# Fitting a helical minibinder to a β-sheet surface of SepF

A β-sheet surface poses a double problem for a helical binder: nonpolar side chains must be covered without crowding, while backbone groups and charges need either a partner or continued access to water. The site studied here, on the archaeal cell division protein SepF, combined aliphatic and tryptophan side chains on its strands with an acidic loop. All structures and binding outcomes described below came from computation, not measurement.

Target sequence: MALDFLKSEENDEPTPDNSEFVELDAEPSDAENRDVTIRAETLNELDDVDRAQKHLRNGDIVWVNIKQLRGRDMSNLKRAVKRLRKTVQSVDGDMAGVDEDWIIASPSYASIARSEG

Starting sequence of the 80-residue minibinder: SSVLELAIEIFRAFVRALRSGKVPDPEEMEEEVVAFANALQRERDPEERERRAEELVRLLESGEFERAREFIREYVREMQ

Predicted complex (target, then binder):
Amino acid sequence: MALDFLKSEENDEPTPDNSEFVELDAEPSDAENRDVTIRAETLNELDDVDRAQKHLRNGDIVWVNIKQLRGRDMSNLKRAVKRLRKTVQSVDGDMAGVDEDWIIASPSYASIARSEG
Amino acid sequence: SSVLELAIEIFRAFVRALRSGKVPDPEEMEEEVVAFANALQRERDPEERERRAEELVRLLESGEFERAREFIREYVREMQ
Repeated sequence: MALDFLKSEENDEPTPDNSEFVELDAEPSDAENRDVTIRAETLNELDDVDRAQKHLRNGDIVWVNIKQLRGRDMSNLKRAVKRLRKTVQSVDGDMAGVDEDWIIASPSYASIARSEG
Repeated sequence: SSVLELAIEIFRAFVRALRSGKVPDPEEMEEEVVAFANALQRERDPEERERRAEELVRLLESGEFERAREFIREYVREMQ
């Protein structure tokens, strides 16, 4: 008894017909259509990182200037970055340095382009 | 490109401009750049969003900081 068989009526011809429509990205991130806020914070002291952590837990992107704290207290800078990283991990987000004086951190629905390099 | 990717490109260009030492009012201009990035999310046309971000990056990279500030203020006002 021959079993018949699945049918494949899908026209999935991978035609390189003209890829000017690079919208094959099927809205992979709904974050583009949400009301996302980008917050800026400056760390002068260790406890200033609390505001950046709060922003991340609220679903915001945070742009953090670490230059002042780096110049004043490298030990507290390391502690602040560690706290920030733990919060990023807890929200399943991402973070990356930009230059030596800045950090960008984001919640899970956004990716930081430099994380691939 | 997503709003996040465009914002990162803008911030990267701004940080490079800060390293040049020629940015006229760095703290105020940082606030203006952040406001621009937030205004971008109100732009619902992805092509217009990308065009606006690329123009600001171009002005920052070329050192045209007065024009960059005028461009930011006009766009933020437009998107209110």

Each step made one or more replacements in the best design so far, the incumbent, and was judged against it.

## Step 1: V15R

Val15, in the binder's first helix, rested against the target's Trp63, Asp99 and Trp102. With arginine there, predicted affinity was lower, and the starting design was retained. The variant could not be placed reliably on the target. Although Asp99 offered an opposite charge, a long, charged side chain probably fitted poorly beside the tryptophans.

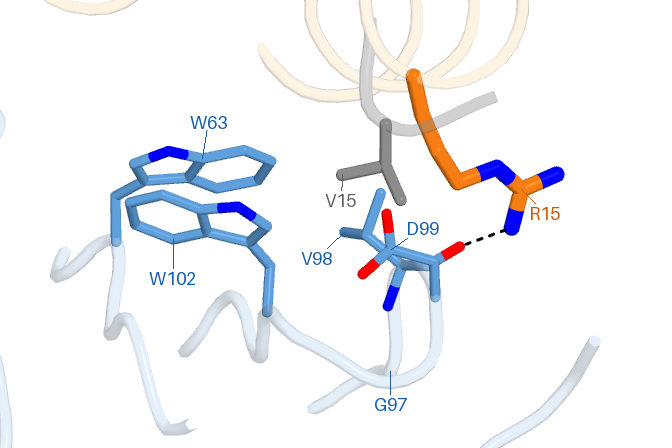
V15R, with the old side chain in gray, the new one in orange, and target residues Trp63, Val98, Asp99 and Trp102 in blue. Each close-up shows one of several predicted models, with close polar atoms joined by dashes; some don't hold up in repeat predictions, and the text doesn't count them.

## Step 2: S2N

Ser2, in the binder's N-terminal loop, only grazed the target's Ser29 and Glu32. Asparagine left the modelled interaction essentially unchanged and was not kept. It made no persistent contact, suggesting that this position contributed little.

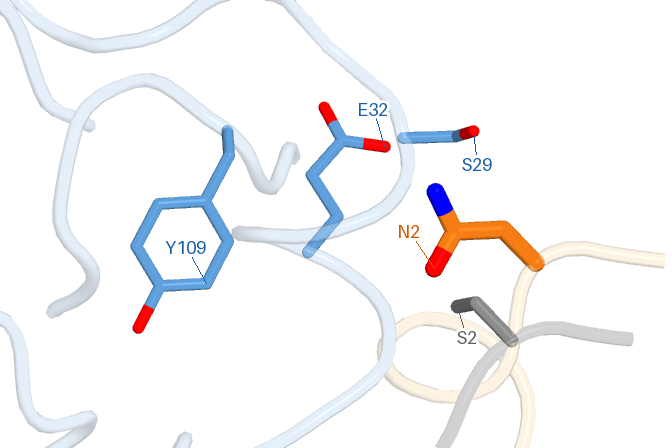
S2N near target residues Ser29, Glu32 and Tyr109.

## Step 3: I8P

Ile8, in the first helix, lay against the target's Ile104 and Ile112. Its replacement by proline was computed to be unfavorable and was discarded. No dependable binding mode emerged. Proline lacks the amide hydrogen needed for helical hydrogen bonding and may have distorted this segment.

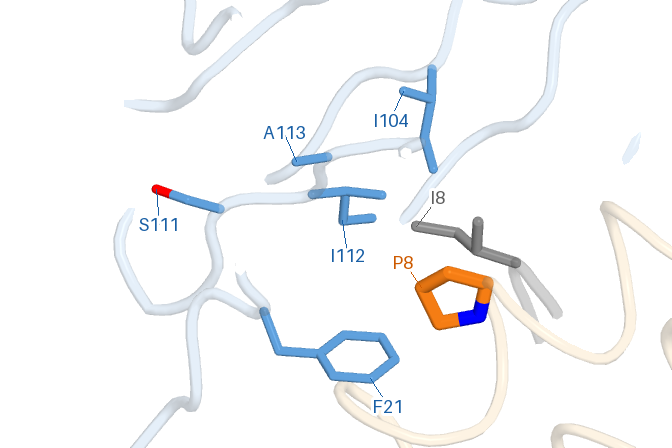
I8P with target residues Phe21, Ile104 and Ile112.

## Step 4: F11L, R12K and N38R

In the first helix, Phe11 contacted the target's Ile38 and Trp63, and Arg12 brushed its Val98. In the second helix, Asn38 leaned on target Ile38 and hydrogen-bonded to its backbone. The triple variant was expected to be a weaker binder, so the incumbent stood. Its position on the target was uncertain, and this step alone could not assign the loss to any one replacement.

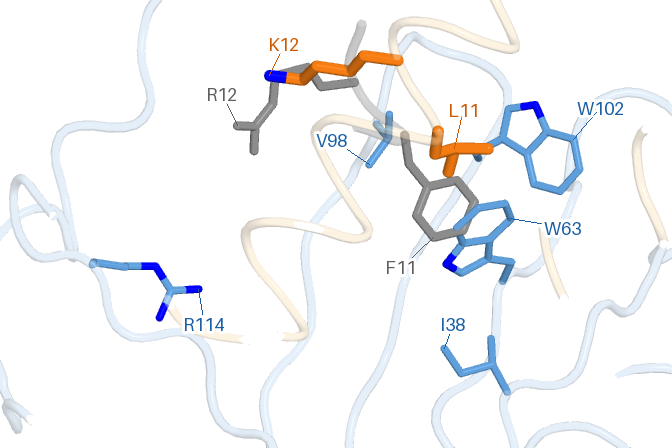
F11L and R12K with target residues Ile38, Trp63, Val98 and Trp102.

## Step 5: E30I

Glu30, in the second helix, sat against the target's Trp102. Predicted affinity was about the same with isoleucine, which was not adopted. Ile30 still met Trp102, but the binder shifted: its Phe11 exchanged target Ile38 for Val98, Trp102 and Ile104, and its Val15 left target Trp63. These gains and losses may have cancelled.

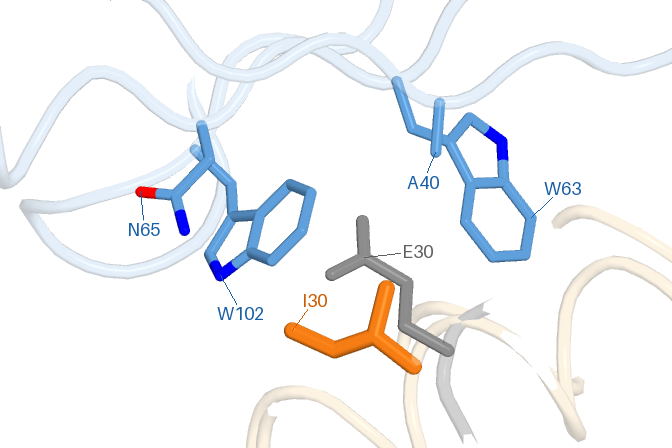
E30I with target residues Ala40, Trp63, Asn65 and Trp102.

## Step 6: F11Q

Glutamine replaced the binder's Phe11, whose ring lay on the target's Ile38 and Trp63. The modelled interaction became weaker, and phenylalanine stayed. No well-defined complex was obtained, plausibly because a polar amide gained too little on this nonpolar patch to repay its removal from water.

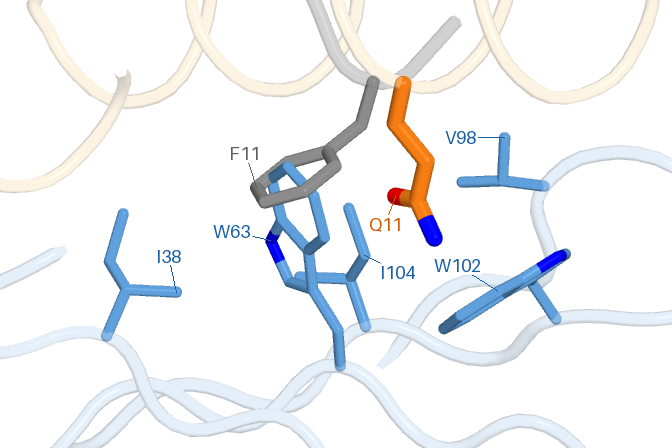
F11Q among target residues Ile38, Trp63, Val98, Trp102 and Ile104.

## Step 7: F11L

The same Phe11, with its contacts to target Ile38 and Trp63, was next changed to leucine. This was computed to be roughly neutral, leaving the incumbent in place. Leu11 kept Trp63 but lost Ile38, while a shift brought the binder's Val33 and Val34 onto target Trp63. An aromatic ring therefore seemed dispensable at this position.

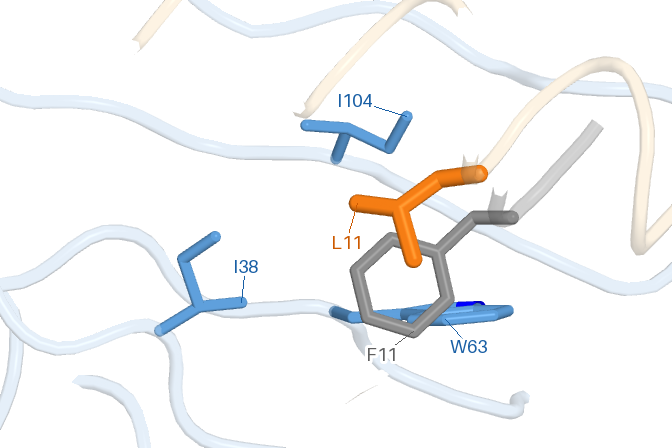
F11L with target residues Ile38, Trp63 and Ile104.

## Step 8: F11V

Valine then took the place of Phe11 opposite the target's Ile38 and Trp63. Predicted affinity was lower, and the replacement was dropped. The variant had no trustworthy placement. Compared with leucine, valine is shorter and branches closer to the backbone, so it may have lacked reach or suited the helix less well.

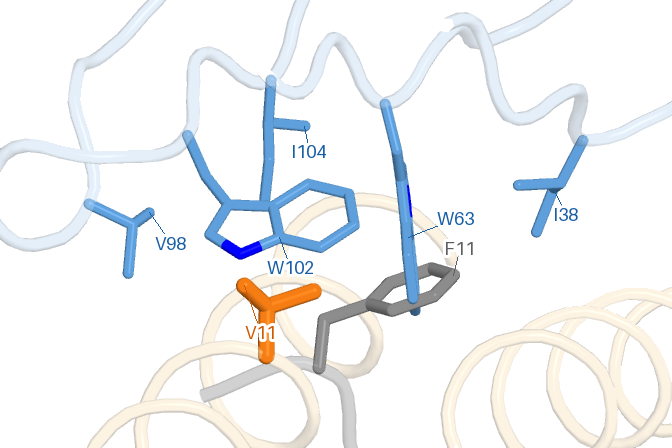
F11V facing target residues Ile38, Trp63, Val98, Trp102 and Ile104.

## Step 9: E30D, A37M and R49E

The binder's Glu30 contacted target Trp102, and Ala37, also in the second helix, lightly touched target Ile38. Arg49, in the third helix, formed a salt bridge with target Glu32. Together the replacements were computed to be unfavorable, and none was kept. The bound geometry was unresolved. Charge repulsion at position 49, crowding at 37 or shorter reach at 30 could each have contributed.

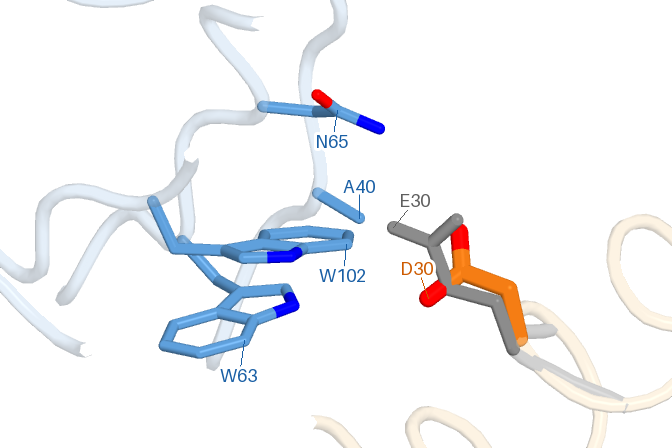
E30D, with the variant laid onto the earlier design's pose, near target residues Ala40, Trp63, Asn65 and Trp102.

## Step 10: N38R

The binder's Asn38, which touched target Ile38 and hydrogen-bonded to its backbone, was now replaced alone. The arginine variant was expected to be a weaker binder and was set aside. It gave no convincing complex, perhaps because arginine could not reproduce the short amide's bond to the strand. This replacement might have sufficed to cause the loss in step 4.

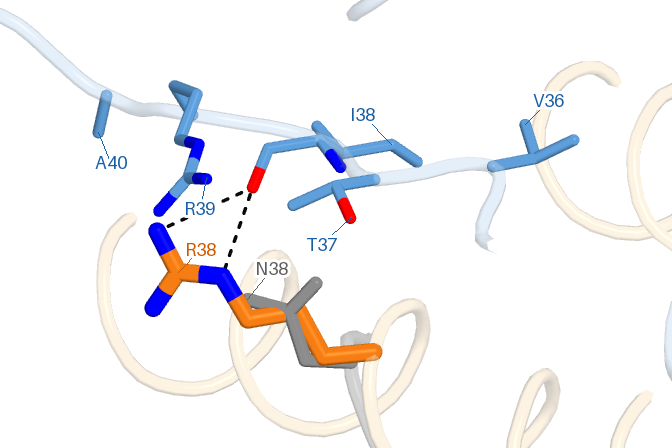
N38R beside target residues Val36 to Ala40.

## Step 11: V3I, V15A and E32L

In the first helix, Val3 skimmed target Glu32, and Val15 met the target's Trp63, Asp99 and Trp102. The binder's own Glu32, in the second helix, had no lasting target contact. Predicted affinity was higher with the three replacements, and this variant became the incumbent.

Ile3 reached target Tyr109, Ala15 retained only target Asp99, and Leu32 remained without a partner. As the binder moved, its Leu4 traded target Ile61 for Ile104 and Ser106, and its Phe11 also gained Ile104. A smaller residue at position 15 may have let the helix settle differently, although its effect was not isolated.

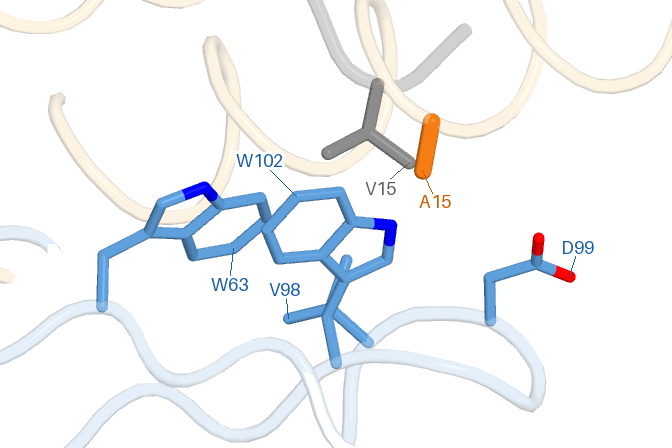
V15A with target residues Trp63, Val98, Asp99 and Trp102.

## Step 12: R12Y

In the new incumbent, Arg12 rested on the target's Val98. With tyrosine the modelled interaction grew weaker, so arginine was retained. The variant's orientation could not be established. A rigid ring may have been unable to follow the surface as arginine's flexible chain did, and it also removed a positive charge near the acidic loop.

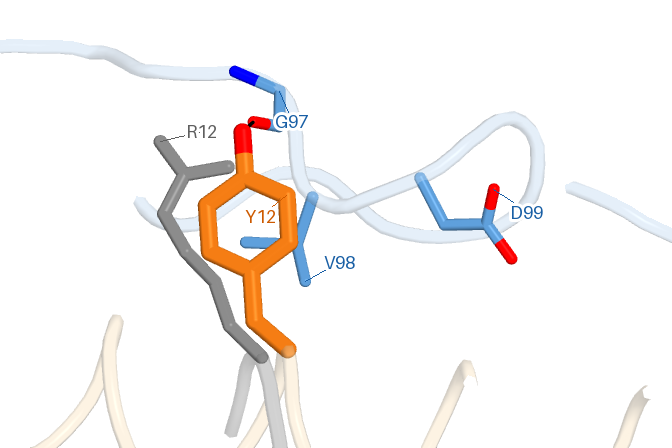
R12Y beside target residues Gly97, Val98 and Asp99.

## Step 13: L4M, I8F and Q41L

The binder's Leu4 touched target Ile104 and Ser106, and its Ile8 shared Ile104. Gln41, in the second helix, lay against target Val36 and hydrogen-bonded to its backbone. The resulting design was expected to be a far stronger binder, and all three replacements were carried forward.

In a shifted arrangement, Met4 contacted the target's Ile61 and Ala110, while Phe8 spanned its Val98, Ile104, Ile112 and Ala113. Leu41 gave up the hydrogen bond but covered target Val36 and Ile38. The binder's Phe11 also gained target Val98 and Trp102, and its Ala15 gained Trp102. Broader burial of nonpolar surface was the likely cause, with the credit belonging to the set.

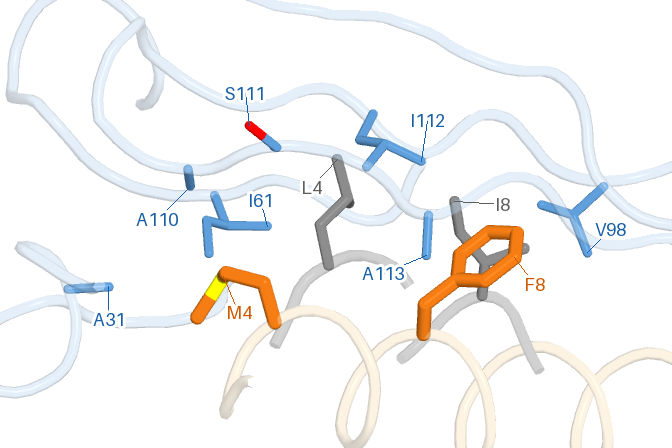
L4M and I8F with target residues Ile61, Val98, Ala110, Ile112 and Ala113.

## Step 14: V34I

Val34, in the second helix, abutted the target's Trp63. Isoleucine was computed to be favorable and entered the incumbent. Ile34 kept that contact, and the binder moved so that its Glu30 hydrogen-bonded to the same tryptophan. Its Phe11 regained target Ile38 but lost Val98 and Trp102, and its Ala15 also lost Trp102. The additional carbon may have filled a small gap beside the indole ring.

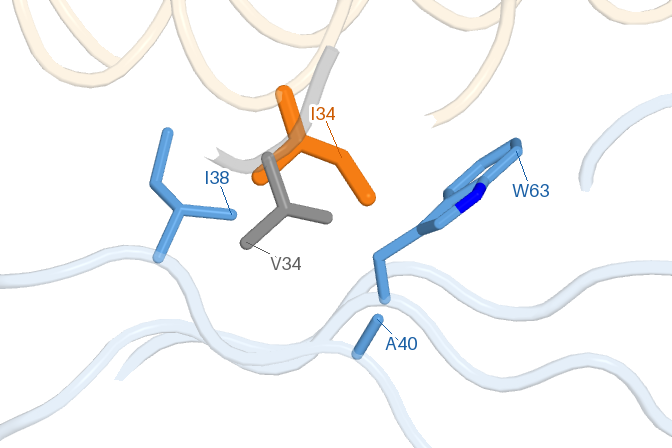
V34I with target residues Ile38, Ala40 and Trp63.

## Step 15: F11L

Leucine was tried again in place of Phe11, which now contacted the target's Ile38, Trp63 and Ile104. The modelled interaction became stronger, and the variant took over as incumbent.

Leu11 nestled against the target's Trp63, Val98 and Trp102. With the accompanying shift, the binder's Arg12, Ala15 and Val33 gained target Val98, Trp102 and Trp63, respectively, while its Glu30 lost both the hydrogen bond and its contact with Trp102. Because the same replacement had been neutral in step 7, its benefit apparently depended on the intervening changes. Larger neighbors at positions 8 and 34 may have made a compact residue the better fit.

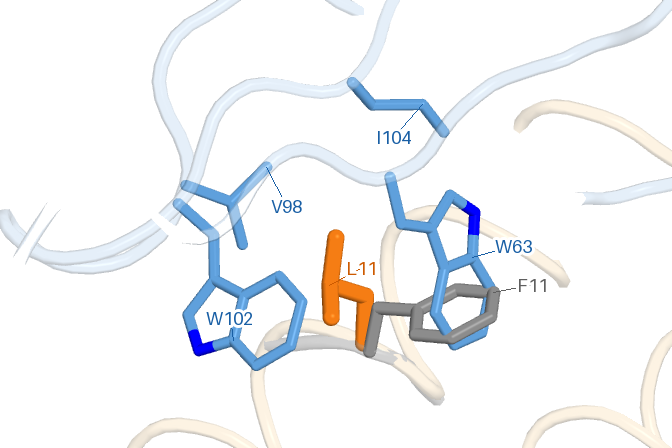
F11L, with the old binder laid onto the new pose, among target residues Trp63, Val98, Trp102 and Ile104.

## Step 16: I34F

The binder's Ile34 by now touched both Ala40 and Trp63 of the target. Predicted affinity was far lower with phenylalanine, which was rejected. Phe34 kept both partners and added target Trp102, so the contacts did not explain the loss. The ring may have been too bulky to fit without strain.

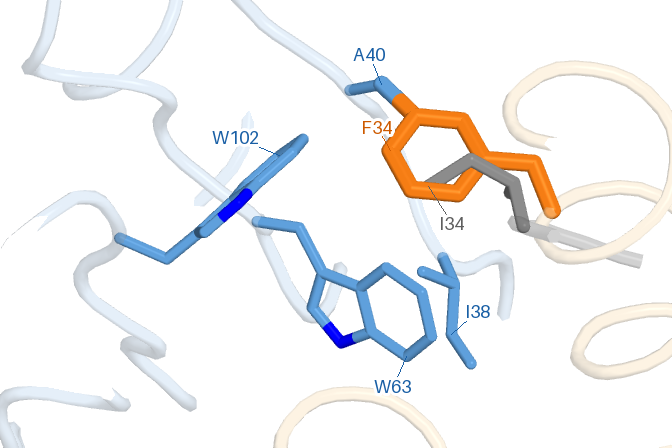
I34F with target residues Ile38, Ala40, Trp63 and Trp102.

## Step 17: R12S

Serine replaced the binder's Arg12, which lay along target Val98. This was computed to be strongly unfavorable, and the incumbent remained. Ser12 scarcely reached Val98, and the binder shifted. Its Leu11 lost target Val98 and Trp102, its Ala15 moved from Trp102 to Trp63, and its Glu30 returned to Trp102. Taken with the tyrosine result, this suggested a need for a long, flexible side chain, and possibly for positive charge.

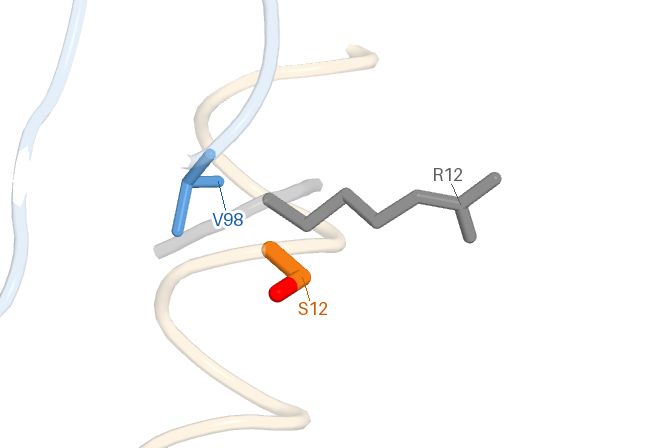
R12S beside target residue Val98.

## The design with V3I, L4M, I8F, F11L, V15A, E32L, V34I and Q41L

The best design overall came from step 15 and was expected to be a far stronger binder than the starting design.

Its sequence was: SSIMELAFEILRAFARALRSGKVPDPEEMEELVIAFANALLRERDPEERERRAEELVRLLESGEFERAREFIREYVREMQ

In the confidently predicted complex, the first helix extended from the target's Ile61 and Ile104 to the acidic loop, while the second covered the target's Trp63, Val36 to Ile38, and Ala40.

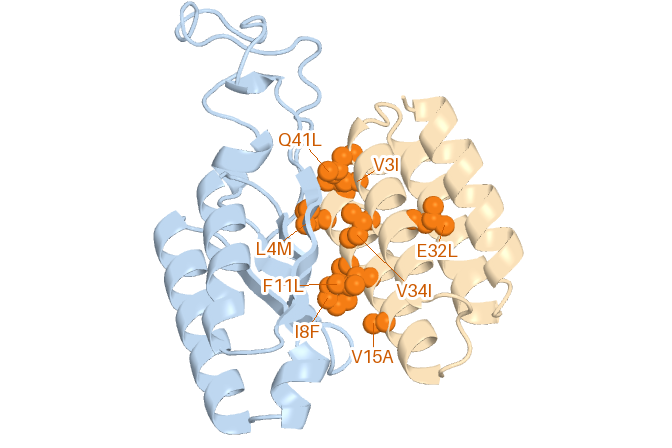
The whole final complex, with the target in pale blue, the binder in pale orange and side chains that differ from the start as orange spheres.

## What the predictions favored

The predictions favored a closely fitted nonpolar face on two helices. On the first, Met4 covered target Ile61 and Ile104, Phe8 met target Val98, and Leu11 lay among target Trp63, Val98 and Trp102. The binder's Phe14, Ala15 and Leu18 also gathered around Trp102. On the second helix, Val33, Ile34 and Ala37 surrounded target Trp63, and Leu41 covered target Val36 to Ile38. Medium-sized aliphatic side chains did best at positions 11 and 34, whereas the choices at 4, 8, 15 and 41 were supported only in combination.

Polar residues bordered this face. The models favored Asn38, bonded to the target's strand backbone, and Arg12, lying against target Val98. The binder's Arg16 and Arg19 formed salt bridges with target Asp99, and Arg19 also with target Glu100, although neither arginine was varied.

The predictions disfavored proline at binder position 8, glutamine or valine at 11, tyrosine or serine at 12, arginine at 15 or 38, and phenylalanine at 34. Around the target's tryptophans, they favored nonpolar side chains sized to the available space over those that simply touched more residues.